# Substitutions at the interface of a nanobody with ClpS

The target was the ATP-dependent Clp protease adapter protein ClpS from Vibrio parahaemolyticus serotype O3:K6, and the binder was a 124-residue nanobody. All structures and binding outcomes here are computed predictions, with no measurements behind them.

Target sequence: MSKNFEWVTPDSDLLERESTKVQPPKLYNVVLNNDDYTPMDFVIEVLERFFSHDIDKATQIMLKVHYEGKAVCGTYSAEIAETKVAQVTMYARENEHPLLCTMEQA

Starting nanobody: QVQLQESGGGLVQAGGSLRLSCTTSGFNSRFVTTSWFRQAPGEEREFVGAIDPTLNYIDYADSVKGRFTISRDNAKNTFYLQMNSLKTEDTAVYYCAKRPLTLRTVRRGGVDYWGQGTQVTVSS

Folding the sequences together gives this model.
């Protein structure tokens, strides 16, 4: 496979790049994780403030964290998910709570 | 400012009944365990029972199971301890207590807020 074969397939490289470009963007789940110390009321505040859930939905998610160990709070592009994790983490630490917020590919 | 106020204590004969009330003001937590404790003279404060409607949880100390019932009236933000078949050993100061829930709530965890207490005296 000489230099000729490497550039002889320029259209296949372009087609692969073009096919990859039309794939839908990867989405990420932002996840809250259970712990022994974070108040349930604080978790509700986080879900309302940073994920725009109403009280009923926030309560459902919070109880899922309690009973199942973790719950998805929202699904976003990578950049938005990273921002949510950072915002929630900073807010929790400012309020002296160990609440663990993570992200994972949906 | 959080205030818990017990009422309904008094003198009652053994075998009788008494209902204690606990009213709360200034409390902003929506997810709360409410407990009753008691303290006899010269003894440590003792768990009596707890209720948490959010977790559908009710628990009682063995010494009072079947005789005492905890209930609540959401319209009045009031919790009750119904005490039946009272014994002289139930004589104590009874305290209402509240603890906001954490994510991994324990059923007989600590207490954040205490009431002032109400005396129950059971005569023979």
């Amino acid at each position: 496979m000489s230099k000729n074969f490497e550039w002889v397939t320029p259209d296949s490289d372009l087609l692969e790049r073009e096919s990859t470009k039309v794939q839908p963007p990867k989405l990420y789940n932002v996840v809250l994780n259970n712990d022994d110390y974070t108040p349930m009321d604080f978790v509700i505040e986080v879900l309302e403030r940073f994920f725009s859930h109403d009280i009923d939905k926030a309560t459902q998610i919070m109880l899922k964290v309690h009973y199942e160990g973790k719950a998805v709070c929202g699904t976003y592009s990578a950049e938005i998910a990273e921002t949510k994790v950072a915002q929630v983490t900073m807010y929790a630490r400012e309020n002296e709570h160990p609440l663990l917020c993570t992200m994972e590919q949906a | 400012q959080v205030q818990l106020q017990e009422s309904g204590g008094g003198l009652v004969q053994a075998g009788g009944s008494l209902r204690l009330s606990c009213t709360t003001s200034g409390f902003n937590s929506r997810f709360v365990t409410t407990s009753w404790f008691r303290q006899a003279p010269g003894e440590e404060r003792e768990f009596v029972g707890a209720i948490d409607p959010t977790l559908n949880y009710i628990d009682y100390a063995d010494s009072v199971k079947g005789r005492f019932t905890i209930s609540r009236d959401n319209a009045k933000n009031t919790f009750y301890l119904q005490m039946n078949s009272l014994k002289t050993e139930d004589t104590a100061v009874y305290y209402c207590a509240k603890r906001p829930l954490t994510l991994r709530t324990v059923r007989r965890g600590g207490v954040d807020y205490w009431g002032q207490g109400t005396q129950v005296t059971v005569s023979s």

Numbering is sequential along each chain and follows no antibody scheme.

The nanobody's CDR3 loop placed L103 in a pocket lined by target N34, D35, V43, M62 and V65. The loop's backbone hydrogen-bonded to target N34, D35, T38, M40 and H66, while its R104 formed a salt bridge with target D36. In CDR1, S29 and the R30 backbone hydrogen-bonded to target D41, and F31 lay against target M40, D41, I44, T59 and M62. In CDR2, L55 rested on target H66.

Each mutant was made from, and compared with, the best design so far, called the reference. All substitutions were in the binder.

## L103N

For the L103N variant, predicted binding deteriorated sharply. No reliable pose emerged, so contacts could not be compared. Asparagine is close to leucine in size, suggesting that its polar amide was a poor match for the pocket's valines and methionine.

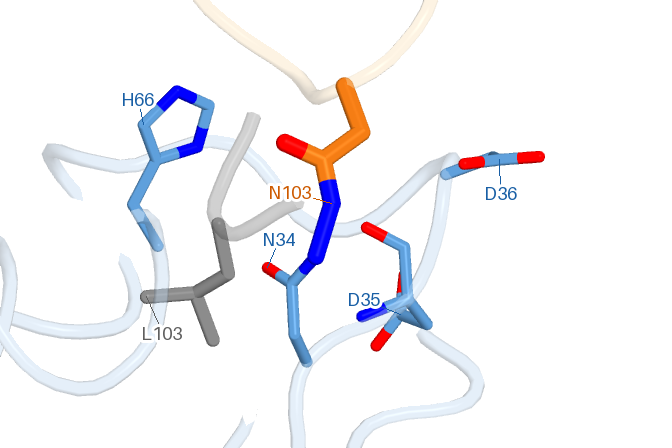
L103N near target N34, D35, D36 and H66, with the old binder overlaid on the new pose (old side chain gray, new orange, target residues blue). These views use one predicted model apiece and draw its polar contacts as dashes; the text goes by what most predictions agree on, which may be fewer bonds.

## R30S/P100I/L103I/T105R

These substitutions, when placed in the reference, probably shifted modelled binding unfavorably. Binder I100 reached target P39 and R105 met target H66, but I103 exchanged target M62 and V65 for M40, and binder F31 lost target I44 and T59. The lost packing may have outweighed the gains.

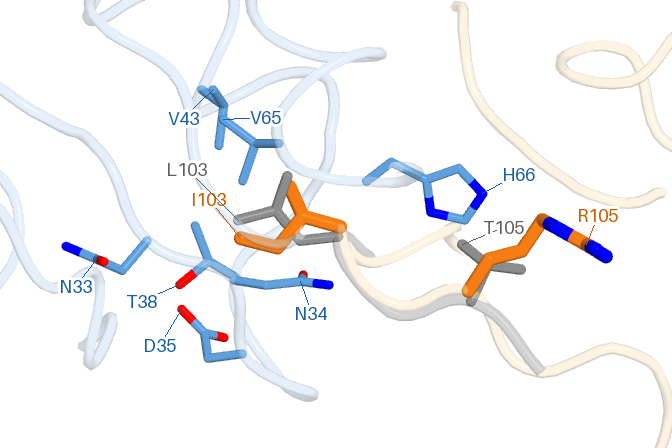
L103I/T105R with target N34, D35, T38, V43, V65 and H66.

## F31H/L55S/L103N

The prediction was that F31H/L55S/L103N greatly weakened binding. Hydrophobic interface residues became more polar, and the binder could not be placed with confidence. Because L103N alone had done likewise, the effects of the other substitutions remained unknown.

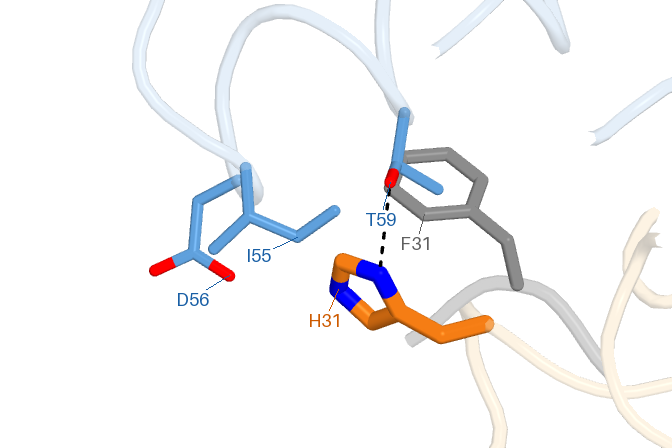
F31H near target I55, D56 and T59, with the old binder overlaid on the new pose.

## S29Y

What S29Y did was reduce predicted binding. The tyrosine found no stable partner, and binder positions 29 and 30 lost their hydrogen bonds to target D41. Binder F31 also left target T59 and M62. CDR1 apparently sat less well, despite new contacts from binder L55 to target M40 and Y67.

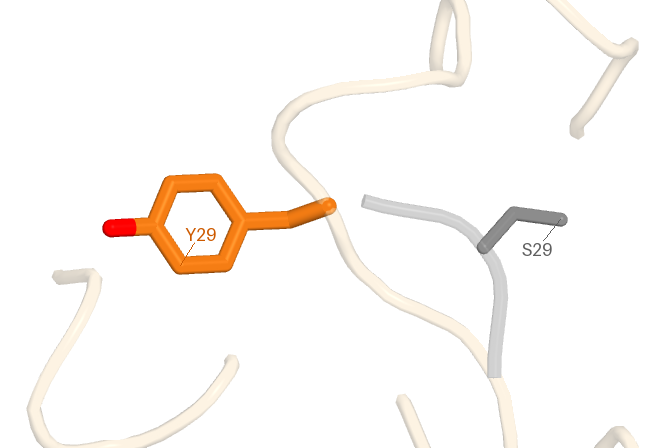
S29Y, with the old binder overlaid on the new pose and no target residue near enough to draw.

## L103E

For the L103E variant, computed binding fell steeply, and no dependable pose was found. Burying a carboxylate in a partly hydrophobic pocket, near target D35 and D36, would plausibly be costly.

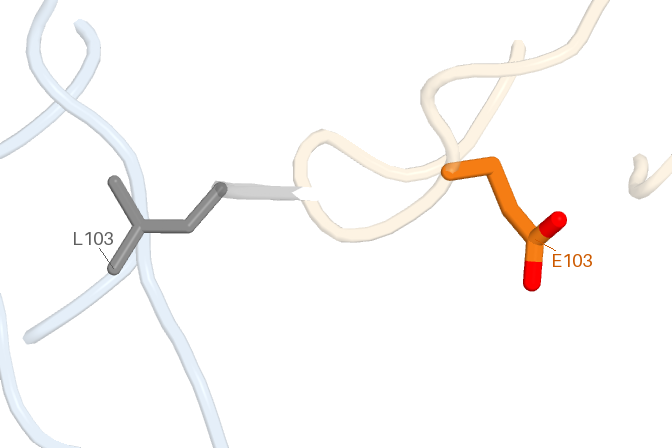
L103E, with the old binder overlaid on the new pose and no target residue within drawing range.

## T54I/L103I/R104G

This set shifted predicted binding favorably, and the mutant became the reference. Binder I54 settled against target M40, while I103 kept leucine's contacts and added target T38 and M40. Binder G104 gave up the salt bridge to target D36, but its backbone still bonded to target D35 and now reached H66. Glycine's flexibility may have helped seat the isoleucine, although no substitution was isolated.

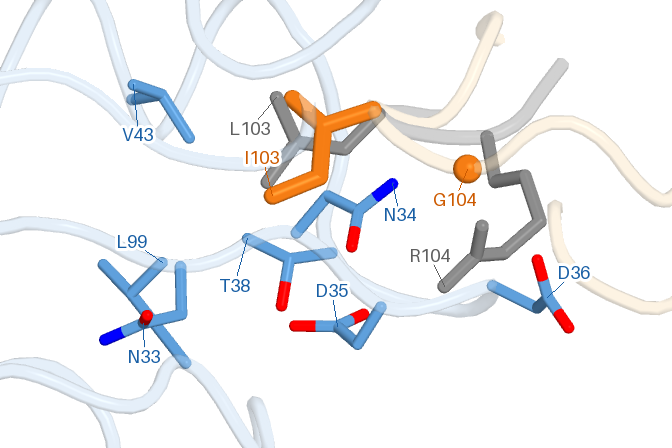
L103I/R104G with target N34, D35, D36, T38 and V43.

## R30S/T33E/P100I/T105R

The calculation indicated that this combination strengthened binding, and it was carried forward. Binder I100 packed against target P39, which proline had only grazed. Binder S30 kept the backbone bond to target D41 but lost arginine's bond to T59. Binder R105 lost a backbone bond to target D36 and lay loosely near target H66 through G69, while binder E33 made no lasting contact.

Packing at target P39 was a plausible gain. However, R30S, P100I and T105R had also appeared in an earlier, probably weaker mutant, so their context may have mattered.

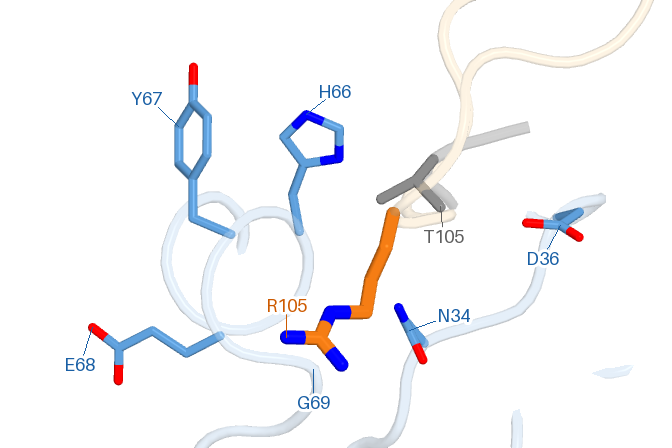
T105R with target N34, D36, H66, Y67, E68 and G69.

## S29R/T102L/G104R/R105N

The effect of these substitutions was to reduce modelled binding. Binder R104 restored the salt bridge to target D36, but L102 lacked the hydroxyl with which threonine could bond to that residue's backbone. Binder I100 lost target P39, I103 lost target M40, and binder R29 and N105 made only glancing contact. The recovered charge pair apparently could not compensate.

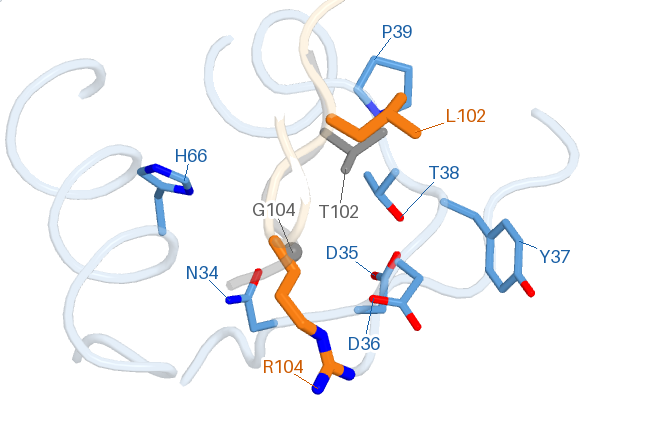
T102L/G104R with target N34, D35, D36, Y37 and P39.

## S30R/T102F/I103A/R108K

For this variant, predicted binding deteriorated greatly. Binder A103 made backbone hydrogen bonds but packed only against target N34. Binder F102 lost the hydrogen bond to target D36, and K108 lost the salt bridge that R108 had made there. An underfilled pocket was a likely cause, though inseparable from these other losses.

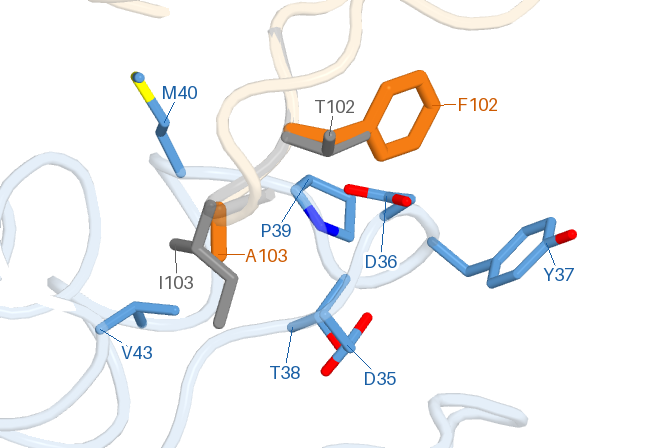
I103A/T102F with target D36, Y37, T38, P39, M40 and V43.

## V106R

V106R, when placed in the reference, left computed binding about where it was, and was not retained. The arginine formed a salt bridge with target D36, which valine had only brushed. Such pairs often gain little at a protein surface, because water already solvates both charges well.

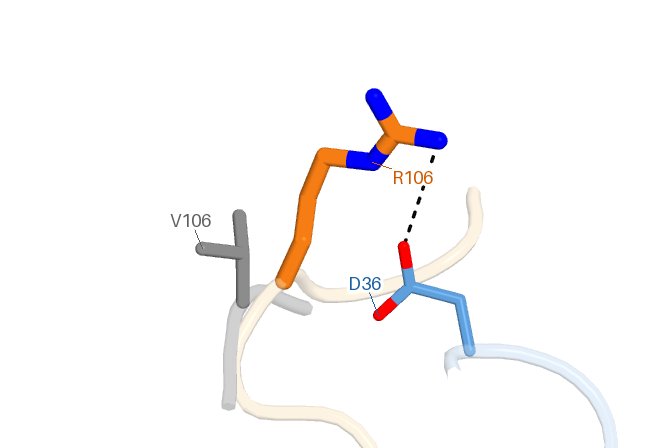
V106R with target D36.

## S30R/I103V/R105S/R108Y

These substitutions were predicted to weaken binding. The shorter binder V103 lost packing against target D35 and T38. Binder Y108 replaced the salt bridge to target D36 with a hydrogen bond, while R30 gained a salt bridge to target D41. Binder F31 and I100 also lost contacts, suggesting a looser fit overall.

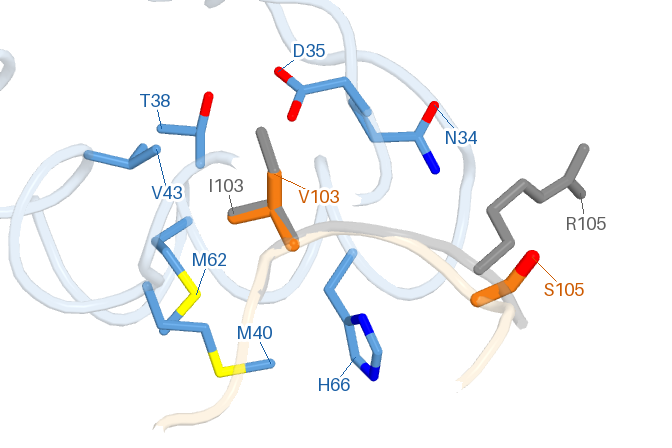
I103V/R105S with target N34, D35, T38, M40, V43, M62 and H66.

## S30N/I100W/T102M/G104F

What this set did was reduce predicted binding drastically, leaving no trustworthy pose to inspect. Larger side chains around binder I103 may have kept the CDR3 backbone from reaching its hydrogen-bonding partners.

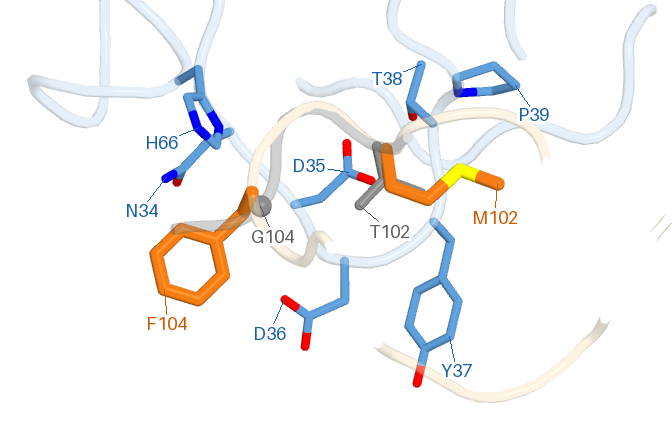
T102M/G104F with target N34 through P39 and H66.

## S30K/I103L/R105T

For the S30K/I103L/R105T variant, modelled binding persisted essentially unchanged, and the reference stayed. Binder L103 still reached target V43, M62 and V65, K30 kept the backbone bond to target D41, and T105 only skimmed target H66. Leucine seemed an adequate replacement for isoleucine here, and binder I100 lost target P39 without an evident net cost.

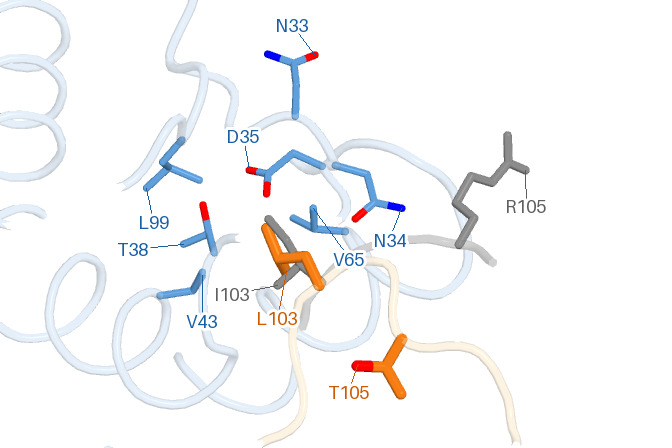
I103L/R105T with target N34, D35, T38, V43 and V65.

## S29Y

S29Y, when placed in the current reference, shifted predicted binding favorably and was carried forward. Tyrosine lay against target D41, which serine now scarcely reached. In the starting design, the same substitution had removed a hydrogen bond. With that bond already gone, the ring could presumably add contact at little cost.

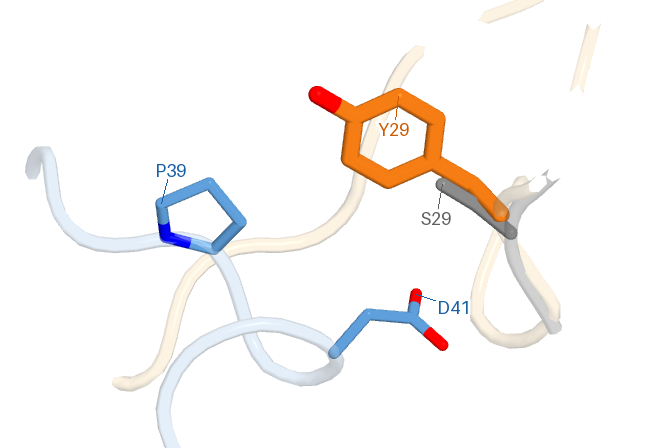
S29Y with target P39 and D41.

## Y29S/S30R/Y57E/V106R

The prediction was that these substitutions weakened binding. Binder S29 traded ring packing on target D41 for a hydrogen bond, and R30 kept its backbone bond there. Binder R106 paired with target D36, while position 57 remained without a stable contact. The single mutants pointed to loss of binder Y29 as a likely cause, without excluding the other changes.

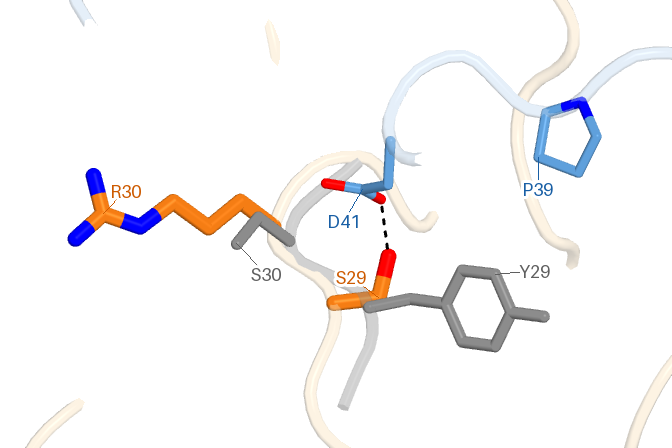
Y29S/S30R with target P39 and D41.

## The final design

The best design carried S29Y/R30S/T33E/T54I/P100I/L103I/R104G/T105R. It was predicted to bind far better than the starting nanobody, with a confidently modelled interface.

Final sequence: QVQLQESGGGLVQAGGSLRLSCTTSGFNYSFVETSWFRQAPGEEREFVGAIDPILNYIDYADSVKGRFTISRDNAKNTFYLQMNSLKTEDTAVYYCAKRILTIGRVRRGGVDYWGQGTQVTVSS

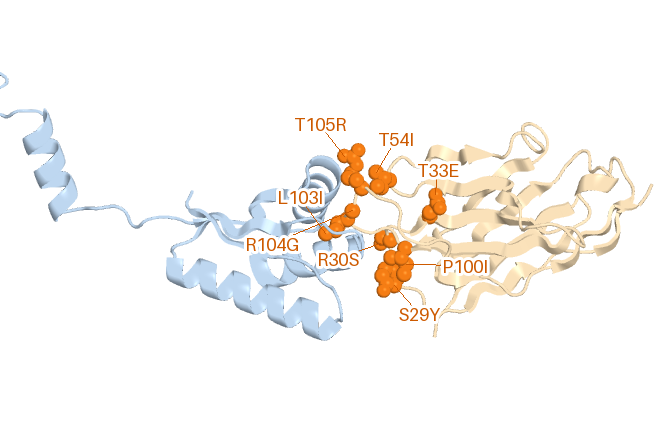
The final complex, with the target pale blue, the binder pale orange and side chains that differ from the start as orange spheres.

## What ClpS wants from a binder

The predictions favored isoleucine or leucine at binder position 103, filling the pocket at target V43, M62 and V65. Asparagine and glutamate were strongly disfavored, and alanine and valine appeared only in poorer combinations. Around this anchor, the best design bonded its CDR3 backbone to target D35, T38, M40 and H66, with threonine at 102 engaging the backbone of target D36 and glycine at 104. Every mutant with a larger hydrophobic residue at 102 fared worse, although none changed that position alone.

At the rim, the favored design packed binder F31 and I54 against target M40, and binder I100 against target P39. Binder position 30 held target D41 through its backbone and accepted varied side chains, whereas tyrosine at 29 helped only in the later background. Adding salt bridges to target D36 or D41 never produced a better mutant, so the predictions favored preserving close packing and backbone hydrogen bonds over adding charge pairs.